Substitutions in a minibinder against a Flavobacteriaceae pentapeptide repeat-containing protein

The surface covered by the binder comprised a row of short strands and their adjoining loops on a pentapeptide repeat-containing protein from Flavobacteriaceae. It presented a mixture of acidic, neutral polar and hydrophobic side chains, which the 65-residue minibinder met with two helices. All structures and changes in binding described here were computed rather than measured.

Target sequence: MAQSFWLDTEFIKQDYTQTKLPKGDYENCRFVDCLFSKAFLDNQNFVECTFEGCDLTNANLAHTTFNEVEFINCKLVGLQFDSCNPMLLSFQFDGCNLSVASFYELEIPQTRFLNCKLHQTDFSNASLKGSSFSGSDLKDAIFDGTNLEGVDFESAYDFSIDPTRNSLKKSKFSKDGLMGLLKKYDIVVT

Starting binder sequence: VFELFAEALALFLAKTARKFARILADGGGENMRERLRETSEAFEKWLEALLATFAREKEKERRRQ

In silico complex, binder last:
């Protein structure tokens, strides 16, 4: 077999920290409660796949394709998504831990980061136009040179965003969240 | 950048071909022509997005050199 192809397949409670996920194309596959910590996922192609309850902490994503991929309740700590194949990169996140992950320079409009932990996550020089951070914890997340036009921050919290270094046209904030735009000035609000 | 573009193109062409084959194998029934048209339109939109991404990545590469 020169190349593997997996279609409409479920992988449940598999441990890929010791055994390699076969190189190949995965289309409309579900990975449920799988372990990929430090796994080599480089040069793998995932199209219309779902990862649910998986641990991908520090997995190698060099040239990995994610097209129409959903991550649900996953541990995605330290993932360098900026190393992925950028051609039609498309994903959504729900209930994920993305601490210290990187989206540096990525073009990811209309991307949902719903109820995610985004501590120290790097969004520098990315475009997130029209994306959402609903319910997400953005403590120490880095927004520098980032296109945040139309982004929904209404229920996001703990963010610090410099309005002079980021594009915020039409972005949405709650009244309680507006302080996140002024943190560089170290003011006191009572 | 071109190698990543070529890989993405090959991947999506294969995906599109499988969709066409699936529609024909299912008999298409009541709406085979509509399903084929929708698949064609999706491919066109995808190709446009791919070309736009390729252009952006080529520009990033130029600026880094």
């Amino acid at each position: 077999m020169a190349q593997s192809f997996w279609l409409d397949t479920e992988f449940i409670k598999q441990d890929y920290t010791q055994t390699k996920l076969p190189k190949g194309d995965y289309e409309n596959c579900r990975f449920v409660d799988c372990l990929f910590s430090k796994a080599f996922l480089d040069n793998q192609n995932f199209v219309e796949c779902t990862f649910e309850g998986c641990d991908l902490t520090n997995a190698n994503l060099a040239h990995t394709t994610f097209n129409e991929v959903e991550f649900i309740n996953c541990k995605l700590v330290g993932l360098q998504f900026d190393s992925c194949n950028p051609m039609l990169l498309s994903f959504q996140f729900d209930g994920c831990n993305l601490s210290v992950a990187s989206f540096y320079e990525l073009e990811i409009p209309q991307t949902r980061f719903l109820n995610c932990k985004l501590h120290q996550t790097d969004f520098s020089n990315a475009s997130l136009k029209g994306s959402s951070f609903s319910g997400s914890d953005l403590k120490d997340a880095i927004f520098d040179g980032t296109n945040l036009e139309g982004v929904d921050f209404e229920s996001a919290y703990d963010f610090s965003i410099d309005p002079t270094r980021n594009s915020l046209k039409k972005s949405k904030f709650s009244k309680d969240g507006l302080m996140g735009l002024l943190k560089k000035y170290d003011i006191v609000v009572t | 950048v071109f190698e990543l573009f070529a890989e993405a193109l090959a991947l999506f062409l294969a995906k599109t071909a499988r969709k066409f084959a699936r529609i024909l194998a299912d008999g298409g029934g009541e709406n085979m022509r509509e399903r084929l048209r929708e698949t064609s339109e999706a491919f066109e939109k995808w190709l446009e997005a791919l070309l736009a991404t390729f252009a952006r990545e080529k520009e990033k590469e130029r600026r880094r050199q």

Each round applied one or more binder substitutions to the baseline, the best design up to that point. Substitutions were carried forward only where a new baseline is stated.

In round 1, p.Arg56Asp seemed to hurt predicted binding. Arg56, in binder helix 2, had lain against target Glu107 and formed a salt bridge with it. The variant could not be placed reliably on the target, but repulsion between the two carboxylates was a plausible cause.

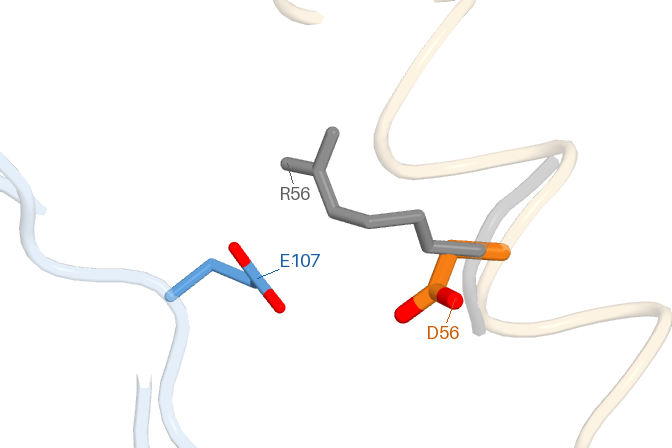
Substitution p.Arg56Asp beside target Glu107, with the old side chain in gray, the new one in orange and the target in blue. In every panel, a dashed line is a polar contact in that particular model; the discussion ignores those that don't recur across predictions.

With p.Glu57Met in round 2, predicted binding went down. Glu57, in binder helix 2, had rested on target loop residues Pro86 and Met87. Methionine might have seemed suited to these nonpolar neighbors, but the variant gave no dependable model of the complex, leaving the loss unexplained.

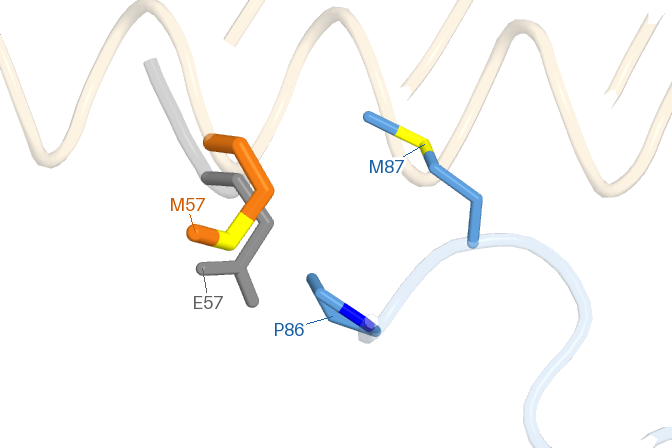
Substitution p.Glu57Met with target Pro86 and Met87.

For p.Ala8Tyr in round 3, modelled binding got far worse. Ala8, in binder helix 1, had sat against target Met87. The variant's position was uncertain, but a phenol ring probably could not fit where a methyl group had been.

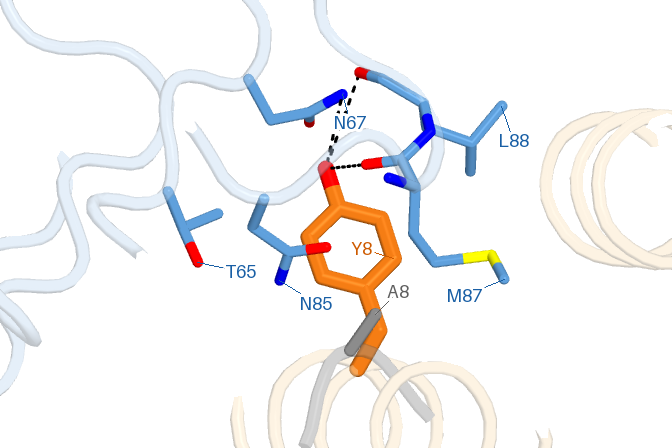
Substitution p.Ala8Tyr with target Thr65, Asn67, Asn85, Met87 and Leu88.

When p.Glu7Thr was applied in round 4, binding was predicted to strengthen. Glu7, in binder helix 1, had hydrogen-bonded to target Asn45, whereas threonine only grazed target Asn45, Thr65 and Asn85. These contacts did not explain the gain, although removing a negative charge near an acidic surface may have helped. The variant became the baseline.

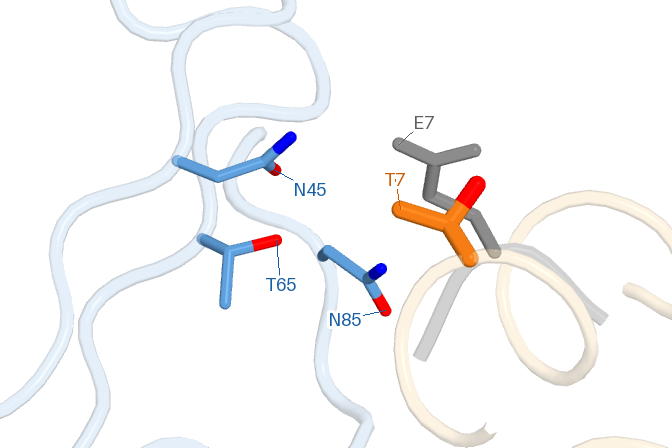
Substitution p.Glu7Thr with target Asn45, Thr65 and Asn85.

In round 5, p.Arg18Tyr appeared to impair computed binding. Arg18, in binder helix 1, had both leaned on target Phe5 and formed a salt bridge with target Glu27. Tyrosine held no stable contact, suggesting that a neutral ring could not replace arginine's flexible reach and charged tip.

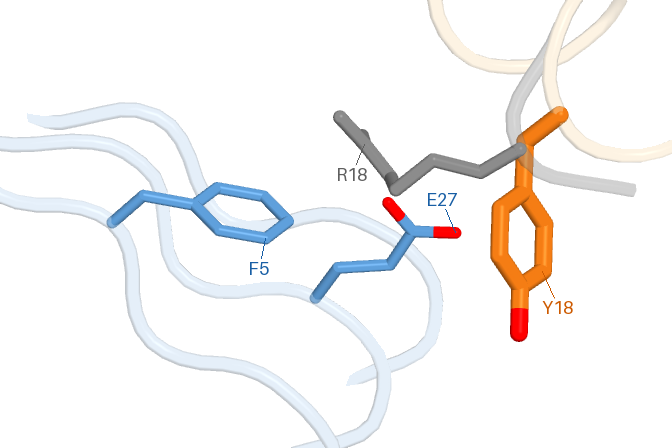
Substitution p.Arg18Tyr with target Phe5 and Glu27.

With p.Leu4Pro + p.Glu57Asp in round 6, predicted binding fell steeply. Leu4, in binder helix 1, had contacted target His63 and Asn85, with a backbone hydrogen bond to the latter, while binder Glu57 had met target Pro86 and Met87. No reliable arrangement emerged for the variant. Proline may have distorted the backbone and aspartate may have been too short, but their effects could not be separated.

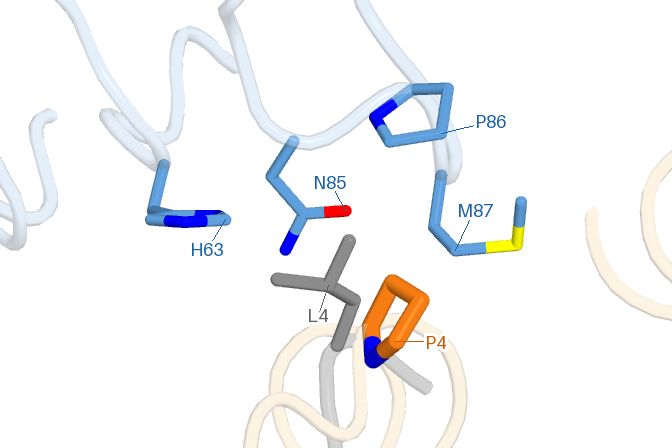
Substitution p.Leu4Pro with target His63, Asn85, Pro86 and Met87.

For p.Phe2Glu in round 7, modelled binding stayed about where it was. Neither residue at this position near the start of binder helix 1 engaged the target consistently, which probably explained why so different a side chain was tolerated.

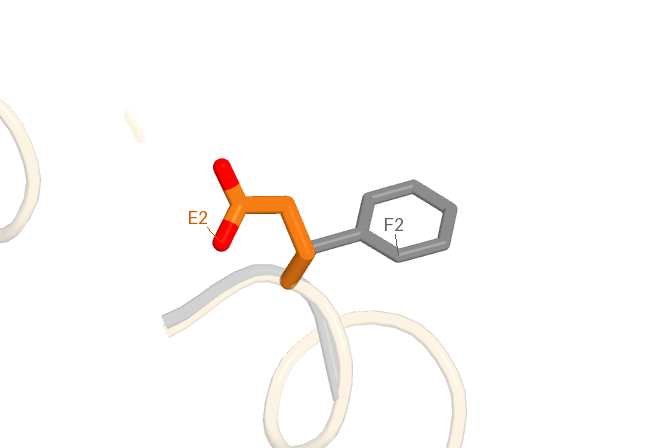
Substitution p.Phe2Glu, with no target residue near enough to be drawn.

When p.Leu50Asp was applied in round 8, binding was expected to weaken. Leu50, in binder helix 2, had covered target Met87 and Leu88. Aspartate still touched the former and hydrogen-bonded to the backbone of the latter, and binder Lys15 gained a hydrogen bond to target Asn67. These bonds apparently did not repay the cost of placing a charge against a hydrophobic loop.

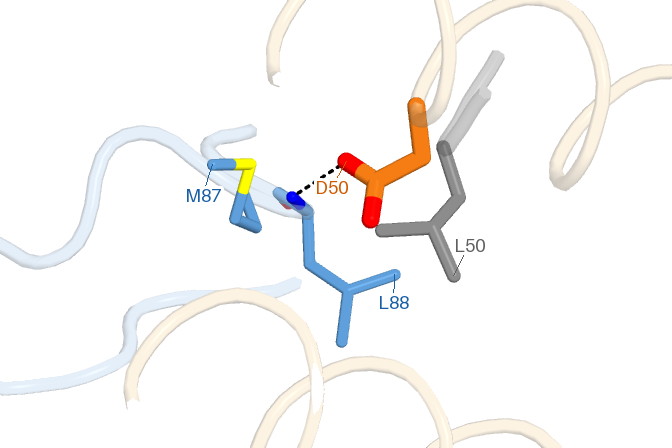
Substitution p.Leu50Asp with target Met87 and Leu88.

In round 9, p.Ala10Arg + p.Glu48Lys seemed to help predicted binding. Ala10, in binder helix 1, had made no lasting contact, whereas arginine formed a salt bridge with target Asp25. Binder position 48, in helix 2, made no stable contact before or after. The new bridge offered one explanation and a more positive charge near an acidic target another, but neither substitution was tested alone. Both entered the new baseline.

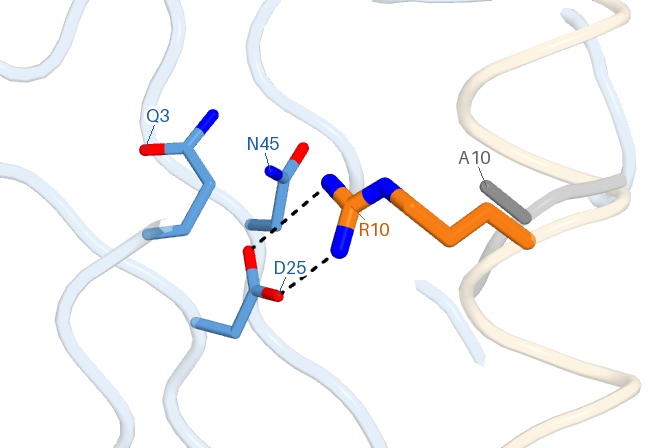
Substitution p.Ala10Arg with target Gln3, Asp25 and Asn45.

With p.Phe12Leu in round 10, computed binding rose sharply. Phe12, in binder helix 1, had pressed against target Leu88, which leucine only brushed. Elsewhere, binder Arg18 gained contact with target Leu7, and binder Trp46 gained packing and a hydrogen bond with target Glu68. Removing the bulky ring may have let both helices settle more favorably. This variant became the baseline.

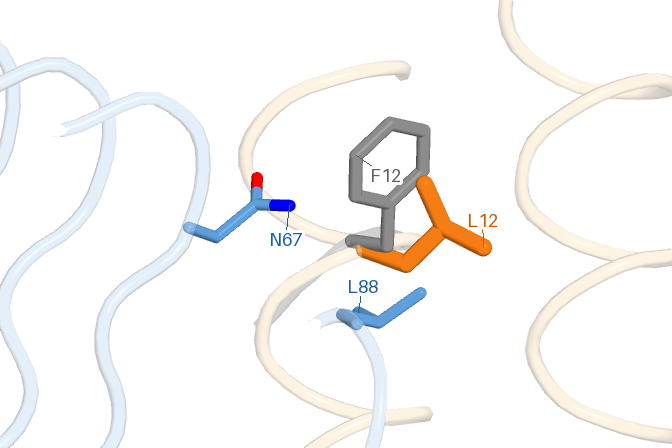
Substitution p.Phe12Leu with target Asn67 and Leu88.

For p.Arg18Ile + p.Leu50Phe in round 11, predicted binding got much worse. Isoleucine preserved contact with target Phe5 and Leu7 but lost the salt bridge to target Glu27. Phenylalanine still covered target Met87 and Leu88, yet binder Phe5 lost its packing against target Met87, as did binder Trp46 against target Glu68 and Leu88. Lost charge pairing, crowding by the new ring, or both could have been responsible.

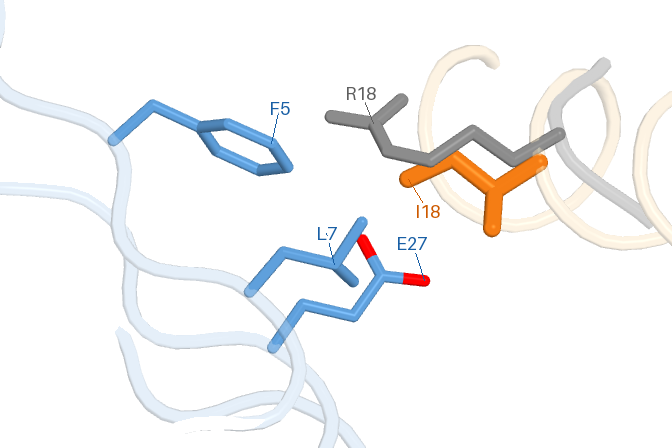
Substitution p.Arg18Ile with target Phe5, Leu7 and Glu27.

When p.Leu11Phe was applied in round 12, binding was predicted to weaken. Leu11, in binder helix 1, had spanned target strand residues Asp25, Asn45, Val47 and Thr65. Phenylalanine retained only Val47 and Thr65 of these, although binder Leu12 now packed against target Leu88. The flat ring probably matched the strands less well than branched leucine.

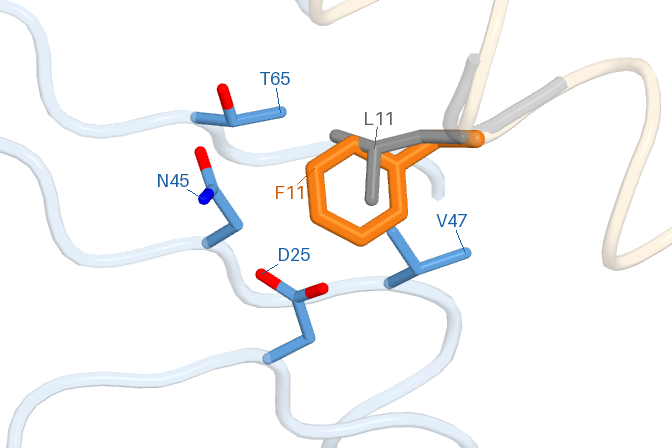
Substitution p.Leu11Phe with target Asp25, Asn45, Val47 and Thr65.

In round 13, p.Lys60Arg seemed not to matter for modelled binding. Lys60, in binder helix 2, made only glancing contact with target Glu105 in the baseline. Arginine did the same, preserving the charge without adding a firm interaction.

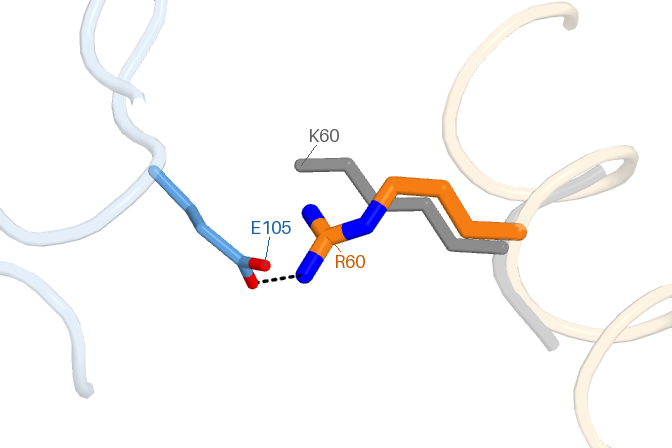
Substitution p.Lys60Arg with target Glu105.

With p.Arg10His + p.Arg56Lys in round 14, predicted binding stayed roughly level. Binder position 10 exchanged its salt bridge with target Asp25 for a marginal contact. Binder Lys56 formed a salt bridge with target Glu107, against which arginine had merely rested in this baseline. A loss and a gain may have cancelled, or both may have been small.

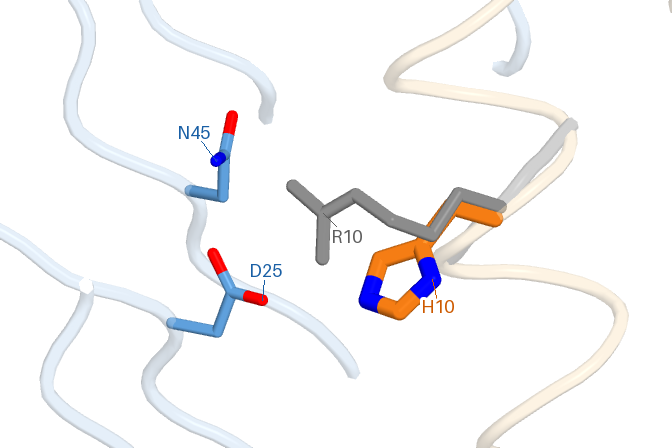
Substitution p.Arg10His with target Asp25 and Asn45.

For p.Leu12Ile + p.Glu57Leu in round 15, computed binding got worse. Binder Ile12 met target Leu88 more fully than leucine had, while binder Leu57 kept contact with target Pro86 but not Met87. Binder Trp46 also lost its packing against target Glu68, Leu88 and Ser90. This suggested a shift in how helix 2 sat, which could not be assigned to either substitution alone.

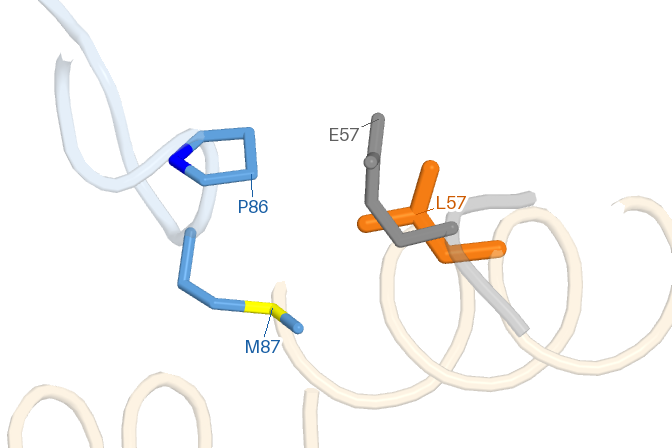
Substitution p.Glu57Leu with target Pro86 and Met87.

When p.Ala8Ile was applied in round 16, binding was expected to weaken greatly. Isoleucine kept alanine's contacts with target Met87 and Leu88 and also reached target Asn67. However, binder Lys15 lost its packing against target Val47 and its hydrogen bond to target Asn67, meeting target Glu27 instead, and binder Arg18 parted from target Leu7. As with tyrosine, extra bulk here probably displaced helix 1.

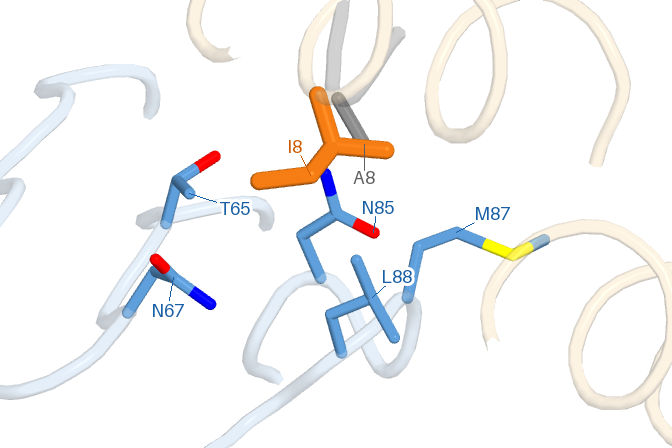
Substitution p.Ala8Ile with target Thr65, Asn67, Asn85, Met87 and Leu88.

In round 17, p.Glu57His appeared to make little difference to predicted binding. Histidine stayed against target Pro86 but lacked glutamate's contact with target Met87. Neither that contact nor the negative charge therefore seemed essential. Given the result with methionine, this binder position may have preferred a polar side chain.

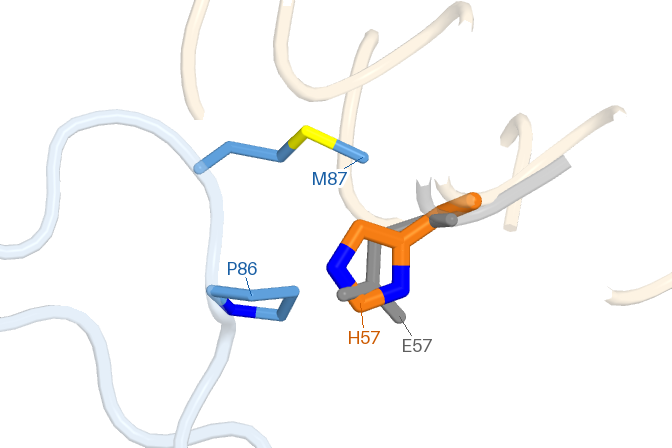
Substitution p.Glu57His with target Pro86 and Met87.

With p.Trp46Glu in round 18, modelled binding held about steady. Trp46, in binder helix 2, had lain against target Glu68, Leu88 and Ser90 and hydrogen-bonded to the first of these. Glutamate instead hydrogen-bonded to target Asn67 and brought a like charge close to target Glu68. The contacts did not explain why this exchange cost so little.

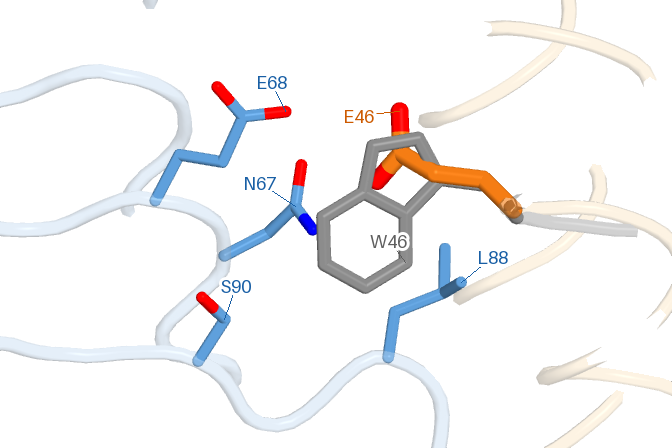
Substitution p.Trp46Glu with target Asn67, Glu68, Leu88 and Ser90.

The best design overall was the baseline established in round 10, carrying p.Glu7Thr + p.Ala10Arg + p.Phe12Leu + p.Glu48Lys. Its interface was modelled with confidence, and it was predicted to bind far better than the starting design.

Final binder sequence: VFELFATALRLLLAKTARKFARILADGGGENMRERLRETSEAFEKWLKALLATFAREKEKERRRQ

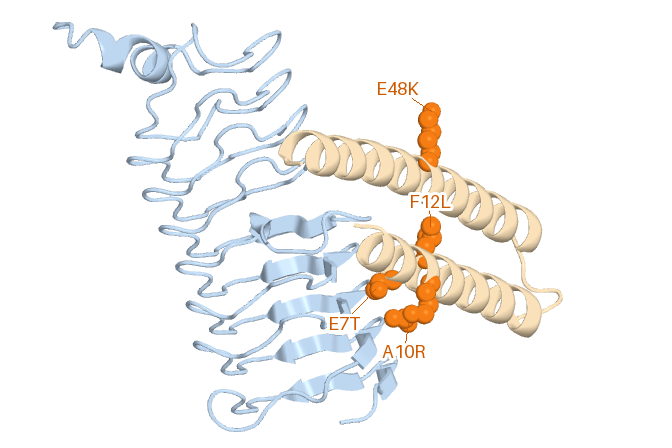
The whole final complex, with the target in pale blue, the binder in pale orange and side chains that differ from the start as orange spheres.

Taken together, the predictions favored a close, largely hydrophobic fit around the target's Pro86, Met87 and Leu88 loop, supplied by binder Phe5, Ala8, Leu50, Thr53 and Phe54. Alongside it, binder Leu4 met target His63 and Asn85, and binder Leu11 lay across the strands. Size appeared to matter: the binder fared best with small alanine at position 8 and with leucine rather than phenylalanine at positions 11 and 12. Neutral threonine was preferred to glutamate at position 7.

Around this core, the predictions favored positive side chains facing the target's acidic residues. In the final model, binder Arg18 paired with target Glu27 and binder Arg56 lay against target Glu107. Binder Arg10, Lys15, Lys19 and Arg22 formed further salt bridges, although their individual contributions were not isolated. Binder positions 2, 46 and 60 tolerated the substitutions tried, and position 57 accepted histidine but not methionine. The changes to avoid in the binder, by these predictions, were added bulk at position 8, an aromatic ring at 11 or 12, aspartate at 50 or 56, loss of the positive charge at 18 and, less certainly, proline at 4.